Antibody mutations against an SCP2 domain-containing protein

An arginine, met by both antibody chains in the starting model, was the most distinctive residue of this site on an SCP2 domain-containing protein from Alphaproteobacteria. The binder was an antibody Fv. All structures and changes in binding were computed, and none was checked by experiment.

Target sequence: MRERMRDGIAMAQTEKAPAGRQAQAAAQAVDEIETLLKAALTGDMSLGATLKFVHPGVDMLVIDGTKTPNEVHRRDVPADCTIHIDPVLNLNIFQRHIDQNVAFRQGHIRIVGDPTIVARLRPIMARNAGTVSD

Starting Fv: VH: QVQLVQSGAEVKKPGASVKVSCKGSGYIFIRSYMHWVRQAPGQRLEWIGEILPYNGDARYNQKFKGRVTLTVDISASTAYMELSSLRSEDTAVYYCARQPGTSDYFDIWGQGTLVTVSS VL: DVVMTQSPLSLPVTPGEPASISCRSSQSLYSPVVGTLLNWYLQKPGQSPQLLIYGVSNRYSGVPDRFSGSGSGTDFTLKISRVEAEDVGVYYCMQGLHDPLTFGQGTKVEIK

Predicted complex (target, then binder):
């Protein structure tokens, strides 16, 4: 279902390394996302696959959904789905300040691999938490 | 209360550059996108491009590629549009417009900046 | 570029009468990800554009219910059930799906 966004721009923009003050904000965003994921993915519902978020110039985050409970770590491993996304954008999407479908349509997110894995993430987080959906 | 306030009118000669500012207030600047649109006298609105405040990435109408540069200063909540190698047909009112991060529309527009290019 | 074609380009109306503006796109504006990205803006004399309708038929906050939008695919309509003096200006449709984003020619609504 994921459509290609605008030609060319999405790929170039998501790989840009952050500079200075942006680097600190980017690293902090990854820490906050990791906290959100670890809190939301401790239940008995596995993602059933490995999902990787690649953030330009800062740590990636990996959800190993081959385990129950899902494991969240920063080690670069092969994944069934890889999402290339700015870490501040990613945090704002998890916090529901930015709509992921809008961001994807505008070419700010690049997905490699099986995109149906992404669609499974939010239901699992919602089931565990009630507390995360706020 | 949400406002976009643009810099004042400019008169330029062909070949010069112009830089228009757009200061946002009343909202969290990095939770939206900023667009630039122009309107030449008696003509339709024409989209120039979009900038992402959180990282400064931009996308452009290919018509302006190579002549337009969009930038932001997050700490000042201000977006900028610079247009170079000006021609008489670049005479227009230039608008900034906010797209909320949750929506596919422009809800707030700046007051417009008239740029006149004449010999 | 997606061509947006409005009709009529000039629309003189008597106050209290209805008005209807057509907008056609050269390509479908539907995306299964975000829906149909057709918006309507009003530019009153001497003012910046203001949002009226988004996503074909949704009134933006504060827009009177005499404004309504309809359509699908490539054919869209803005209706004003009873035109008031404050409704004069140029109405633009805009597509937000395909780069570059494009506007119609505008429809000038004026009191006759």
């Amino acid at each position: 279902m994921r459509e290609r966004m605008r030609d060319g721009i999405a790929m170039a923009q998501t790989e840009k390394a952050p500079a200075g003050r942006q680097a600190q904000a980017a690293a902090q965003a990854v820490d906050e996302i990791e906290t959100l994921l670890k809190a939301a993915l401790t239940g008995d519902m596995s993602l059933g696959a490995t999902l990787k978020f690649v953030h330009p110039g800062v740590d990636m985050l990996v959800i190993d959904g081959t385990k129950t409970p899902n494991e969240v770590h920063r080690r670069d491993v092969p994944a069934d789905c890889t999402i290339h996304i700015d870490p501040v954008l990613n945090l704002n999407i998890f916090q529901r300040h930015i709509d992921q479908n809008v961001a994807f349509r505008q070419g700010h997110i690049r997905i490699v691999g099986d995109p149906t894995i992404v669609a499974r993430l939010r239901p699992i987080m919602a089931r565990n938490a009630g507390t995360v959906s706020d | 209360q949400v406002q976009l306030v643009q810099s004042g009118a400019e008169v330029k000669k062909p070949g010069a550059s112009v830089k228009v500012s757009c200061k946002g207030s009343g909202y969290i600047f990095i939770r939206s996108y900023m667009h630039w649109v122009r309107q030449a006298p008696g003509q339709r609105l024409e989209w120039i491009g979009e900038i992402l405040p959180y990282n400064g990435d931009a996308r452009y109408n290919q018509k302006f590629k190579g002549r337009v540069t969009l930038t932001v200063d997050i700490s000042a909540s201000t977006a900028y549009m610079e247009l170079s190698s000006l021609r008489s047909e670049d005479t227009a009112v230039y608008y900034c417009a906010r797209q909320p991060g949750t929506s596919d529309y422009f809800d707030i527009w700046g007051q417009g900046t008239l740029v006149t290019v004449s010999s | 570029d997606v061509v947006m074609t409005q009709s009529p380009l000039s629309l003189p109306v008597t106050p209290g009468e209805p008005a209807s503006i057509s907008c056609r796109s050269s390509q479908s504006l539907y995306s299964p990800v975000v829906g149909t990205l057709l918006n309507w803006y009003l530019q009153k004399p001497g003012q910046s554009p203001q949002l009226l309708i988004y996503g074909v038929s949704n009134r933006y906050s504060g827009v009177p219910d005499r404004f309504s939008g309809s359509g699908s695919g490539t054919d869209f309509t803005l209706k004003i059930s009873r035109v008031e003096a404050e409704d004069v200006g140029v109405y633009y449709c805009m597509q937000g799906l395909h780069d570059p984003l494009t506007f119609g020619q505008g429809t000038k609504v004026e009191i006759k």

Numbering is sequential along each chain. Binder residues are marked heavy or light, and unmarked residues are the target's. The parent is the best design at the time of each round.

Round 1 combined heavy Arg59Glu and light Val33Arg. The heavy arginine had sat near the like-charged Arg105, and the light valine against Asn101. For this pair, predicted binding was far lower. No reliable pose emerged, so contacts could not explain the loss.

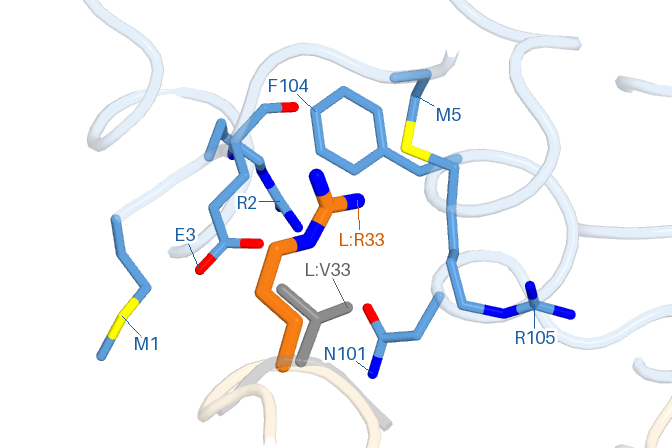
Light Val33Arg overlaid on the parent's pose near Asn101 and Arg105, with the old side chain gray, the new orange and target residues blue. Only one of the repeated predictions is pictured each time, with dashes for its possible hydrogen bonds; a bond that most other predictions lack is treated as absent in the text.

Round 2 made light Leu37Tyr and light Asp99Ser. The leucine had rested on Arg105, while the aspartate had no steady contact. Afterward, the binder was predicted to hold on more loosely than the parent. The tyrosine only grazed Arg105, and heavy Glu50 lost its hydrogen bond to His108 as the pose shifted. The ring may have been too bulky.

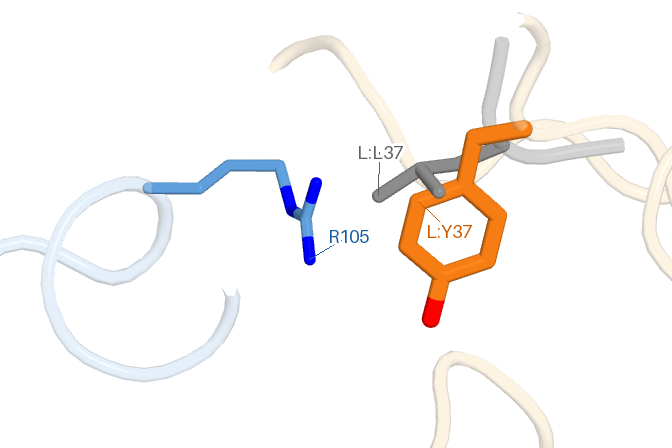
Light Leu37Tyr beside Arg105.

Round 3 paired heavy Glu50Arg with light Ser31Thr. The glutamate had hydrogen-bonded to Gln106 and His108; the serine had no regular partner. With both in place, modelled engagement was worse. In a shifted pose, the new arginine bonded to the Gln106 backbone and the threonine brushed Arg105. Replacing a hydrogen-bond acceptor with a longer donor probably suited this spot poorly.

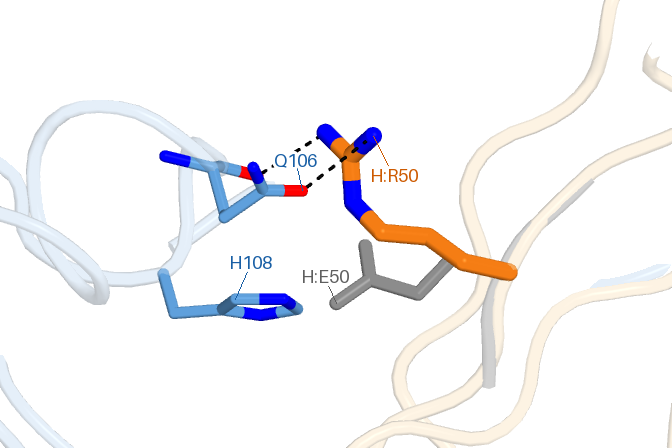
Heavy Glu50Arg with Gln106 and His108, the parent overlaid on the new pose.

Round 4 tried heavy Arg31Lys and light Asp99Glu. The arginine had lain against His97 and hydrogen-bonded to it, while the aspartate lacked a lasting contact. Computed binding was far lower. Both charges were preserved, and without a trustworthy pose the cause stayed unclear.

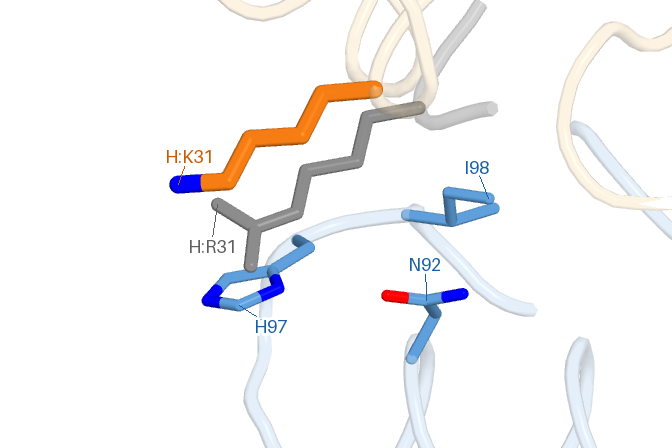
Heavy Arg31Lys near Asn92, His97 and Ile98.

Round 5 changed the same His97 partner with heavy Arg31Asn and added heavy Ala58Ile, where alanine had grazed Gln13. The expected grip was looser than the parent's. The pose moved, with isoleucine brushing Met11 and Ala12. Asparagine still touched His97 but made no hydrogen bond, a doubtful explanation on its own since both sites had changed.

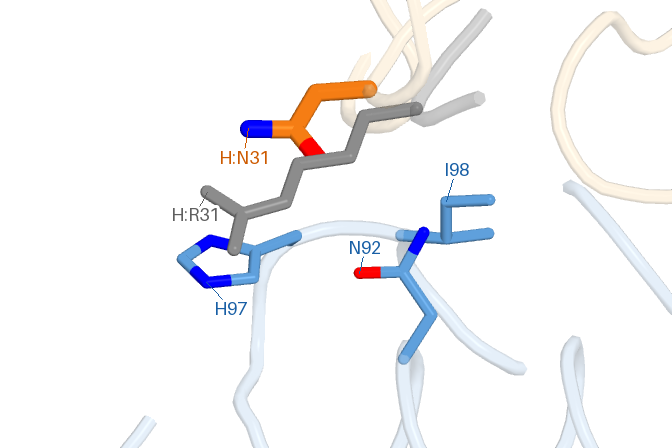
Heavy Arg31Asn near Asn92, His97 and Ile98.

Round 6 introduced heavy Leu52His and heavy Asp57Leu, at residues that had leaned on His108 and Gln13 respectively. The target was predicted to be engaged less well than by the parent. The histidine kept the His108 contact, but the new leucine found no steady partner and heavy Tyr54 left Leu89. Thinner packing may account for the result.

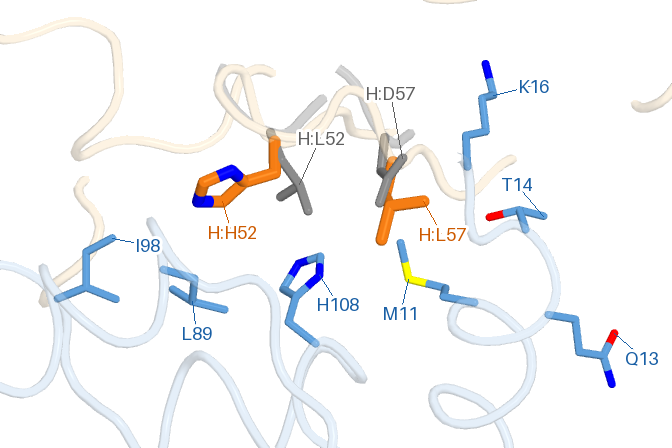
Heavy Leu52His and heavy Asp57Leu with Gln13, Leu89 and His108.

Round 7 made heavy Arg59Gly and light Leu97Asp, replacing the positive charge near Arg105 and a leucine resting against it. For these mutations, predicted binding was lower. Neither new residue kept a contact, and in the altered pose light Leu37 also left Arg105. Lost nonpolar cover perhaps outweighed any gain from more favorable charges.

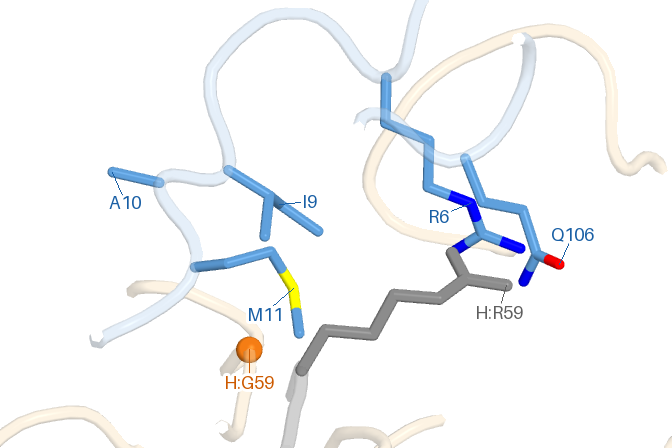
Heavy Arg59Gly with Met11 and Gln106.

Round 8 brought heavy Arg31Glu and light Val33Tyr to the positions touching His97 and Asn101. The binder was then predicted to hold on far more loosely. Glutamate still bonded to His97, but tyrosine lay against Phe104, the pose shifted, and heavy Glu50 lost its His108 bond. Either the reversed charge or the larger ring could have been responsible.

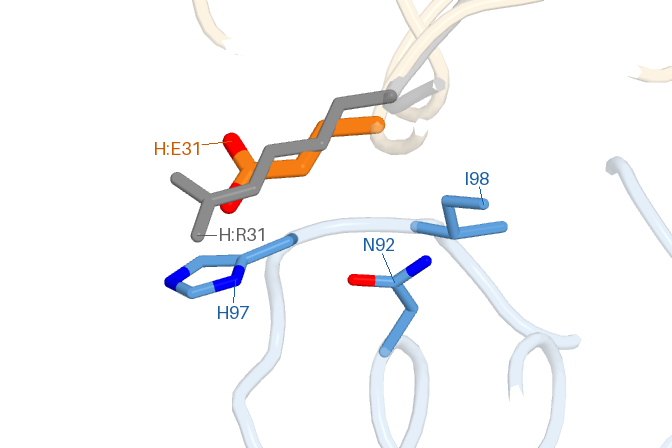
Heavy Arg31Glu near Asn92, His97 and Ile98.

Round 9 combined heavy Arg31Lys with heavy Asp57Asn, changing the partners of His97 and Gln13. With these in place, computed engagement was far worse, and no dependable pose was found. The lysine shared with round 4 was a suspect, though it was never tested alone.

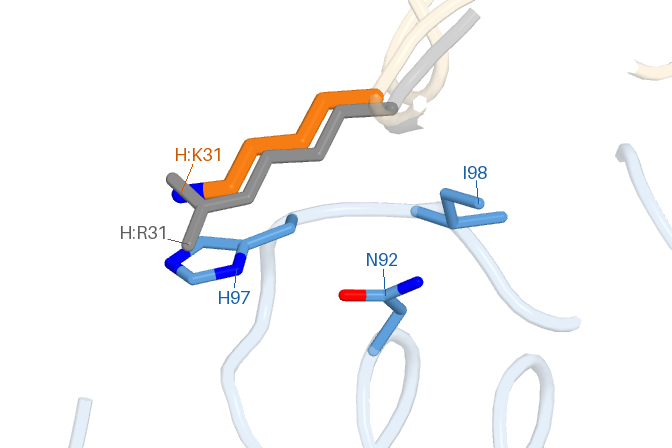
Heavy Arg31Lys beside Asn92, His97 and Ile98.

Round 10 tried heavy Arg59Asp and heavy Asp104Met. The old arginine had neighbored Arg105, while the old aspartate had formed a salt bridge with it and touched Val102. Predicted binding was far lower. The complex could not be placed reliably, but methionine cannot form a salt bridge, and the added acid apparently did not compensate.

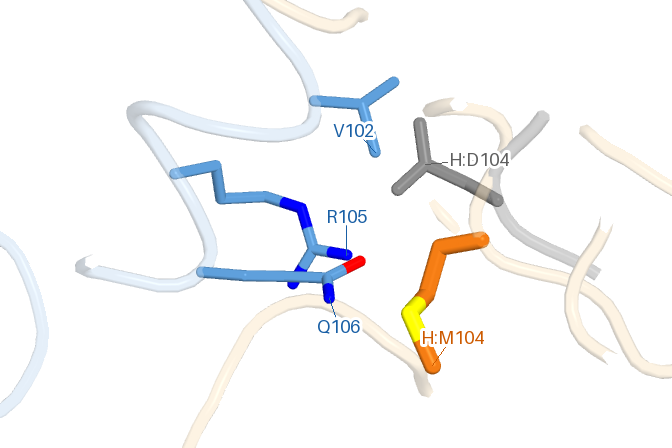
Heavy Asp104Met overlaid on the parent's pose, with Val102, Arg105 and Gln106.

Round 11 made heavy Arg31His and heavy Ala58Glu, at the His97 hydrogen bond and the faint Gln13 contact. Afterward, the binder was expected to hold on about as tightly as the parent, which was retained. Histidine lay against His97 without that bond, and glutamate had no steady partner. The shifted pose let the heavy Ile30 backbone bond to Asn92, possibly offsetting the loss.

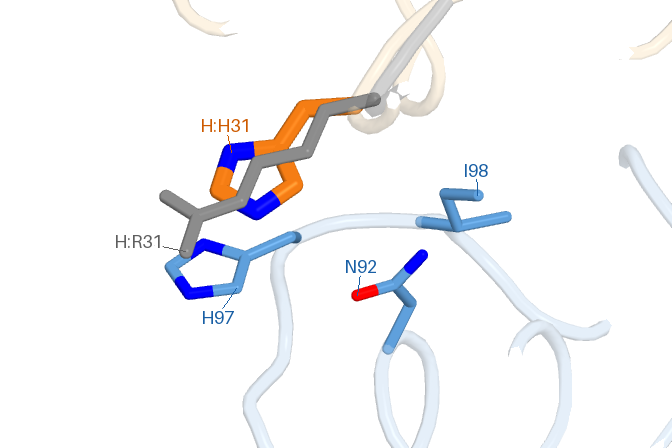
Heavy Arg31His near Asn92, His97 and Ile98.

Round 12 paired heavy Thr102Ile with light Ser31Gly. The threonine had skimmed Arg96 through Asp99 and Val102; the serine had no lasting contact. In the prediction, the target was engaged far worse than by the parent. No credible pose was available to show why, although isoleucine might have crowded the backbone bond between neighboring heavy Gly101 and target Asp99.

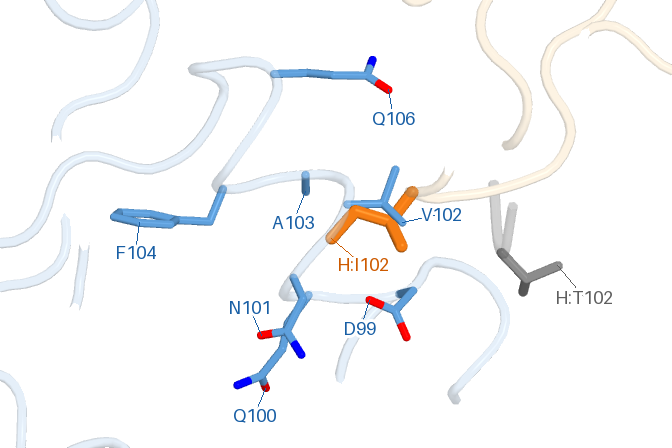
Heavy Thr102Ile overlaid on the parent's pose, near target Asp99 and Val102.

Round 13 introduced heavy Tyr33Phe and heavy Asp104Lys. The tyrosine had rested on His108, and the aspartate had touched Val102 and paired with Arg105. For this variant, computed binding was far lower. The pose was uncertain, but turning a salt bridge into a repulsion was a plausible cause. The missing hydroxyl's role could not be separated.

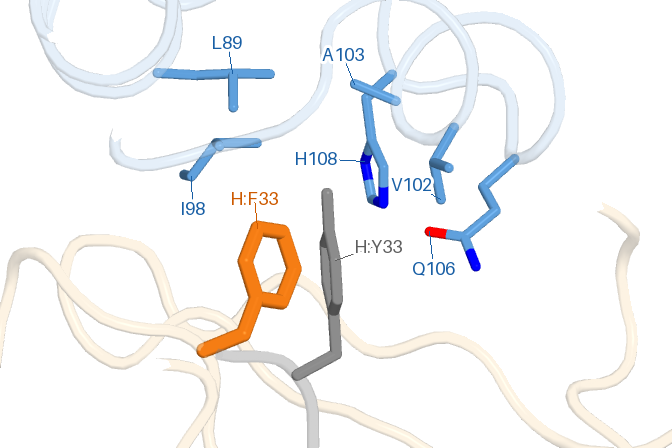
Heavy Tyr33Phe with Val102, Gln106 and His108.

Round 14 made heavy Tyr54Gln and light Gly96Asn. The tyrosine had covered Asp86, Val88, Leu89 and Ile98, and the glycine backbone had bonded to Arg105. After these mutations, the binder was predicted to hold on more tightly, and it became the parent. Glutamine rested on Val88, while asparagine grazed Arg2 and Arg105. In the shifted pose, heavy Leu52 reached Leu89, and heavy Tyr33 met Val102 and bonded to the Ala103 backbone. Heavy Arg59 no longer sat close to Arg105, though heavy Glu50 lost its Gln106 bond and heavy Asp104 its Val102 contact. The gain probably came from this overall reseating, and neither mutation could be credited alone.

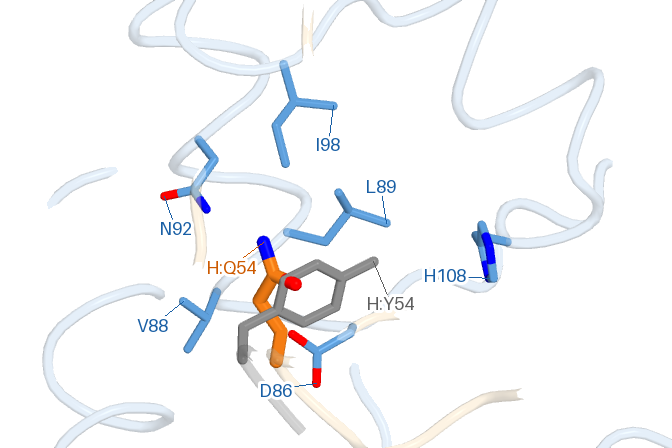
Heavy Tyr54Gln with Asp86, Val88, Leu89 and Asn92.

Round 15 added heavy Arg31Tyr and heavy Ser103Gly. The arginine had still been bonded to His97, and the serine had brushed Val102. With both in place, modelled engagement was better than the parent's, and the pair was carried forward. Tyrosine kept the packing and hydrogen bond with His97 and also lay against Asn92, while glycine stayed marginal at Val102. A broad ring with a polar tip may suit this patch, although glycine could also have eased the loop's shape.

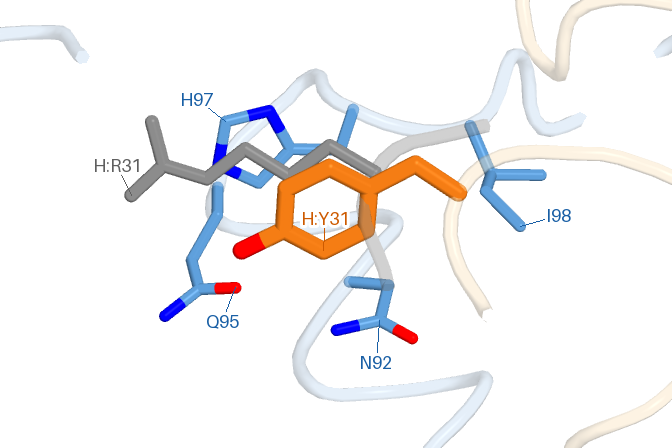
Heavy Arg31Tyr with Asn92, Gln95 and His97.

Round 16 tried heavy Ile30Asp and heavy Tyr31Ser. The isoleucine had skimmed Val88, Asn92 and Ile98, and the tyrosine had held Asn92 and His97. Predicted binding was far lower, so the parent stayed. No reliable pose resulted, but removing the ring and placing a charge near nonpolar residues may both have hurt.

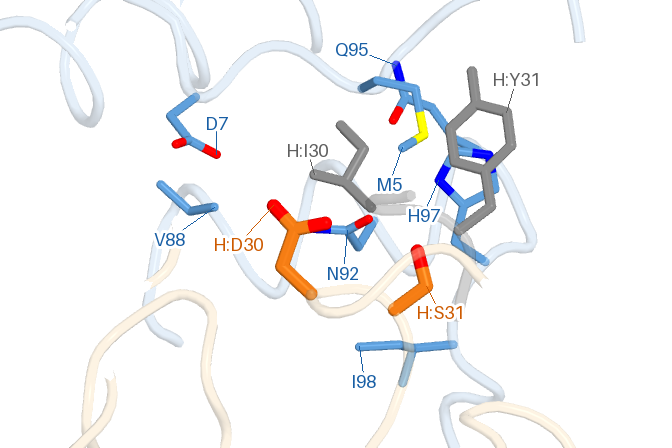
Heavy Tyr31Ser and heavy Ile30Asp with Val88, Asn92, His97 and Ile98.

The best design came from round 15 and carried heavy Arg31Tyr, heavy Tyr54Gln, heavy Ser103Gly and light Gly96Asn. Its interface was modelled with confidence, and its predicted binding was far better than the starting design's.

Final Fv: VH: QVQLVQSGAEVKKPGASVKVSCKGSGYIFIYSYMHWVRQAPGQRLEWIGEILPQNGDARYNQKFKGRVTLTVDISASTAYMELSSLRSEDTAVYYCARQPGTGDYFDIWGQGTLVTVSS VL: DVVMTQSPLSLPVTPGEPASISCRSSQSLYSPVVGTLLNWYLQKPGQSPQLLIYGVSNRYSGVPDRFSGSGSGTDFTLKISRVEAEDVGVYYCMQNLHDPLTFGQGTKVEIK

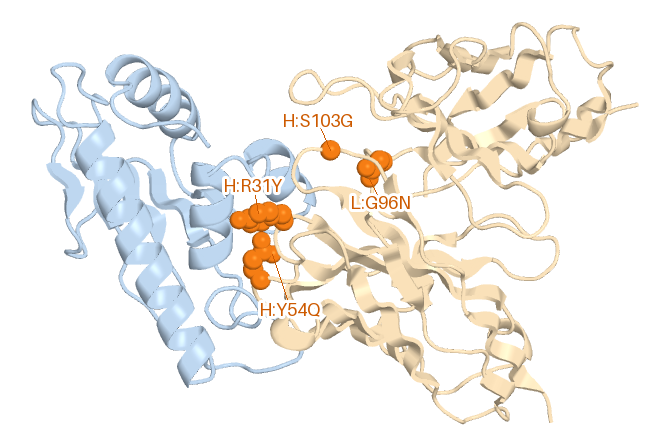
The final complex, with the target pale blue, the binder pale orange and side chains that differ from the start as orange spheres.

Overall, the predictions favored surrounding Arg105 with an acid at heavy 104, a leucine at light 37 and a backbone hydrogen bond from light 96. Around Gln106 and His108, the favored design used heavy Glu50, heavy Asp57 and heavy Gln99 for hydrogen bonds, with heavy Tyr33 and heavy Leu52 supplying packing. Heavy Gly101 paired its backbone with target Asp99, and the compact light Val33 met Asn101. At His97 and Asn92, the preferred combination had tyrosine at heavy 31 and glutamine at heavy 54, which bonded to Asn92 in the final model.

The predictions disfavored variants that removed the heavy 104 acid, put arginine at heavy 50 or lysine at heavy 31, enlarged light 33, light 37 or heavy 102, or made heavy 30, heavy 52 or light 97 polar. Because all mutations came in pairs, these preferences for single positions remain inferences.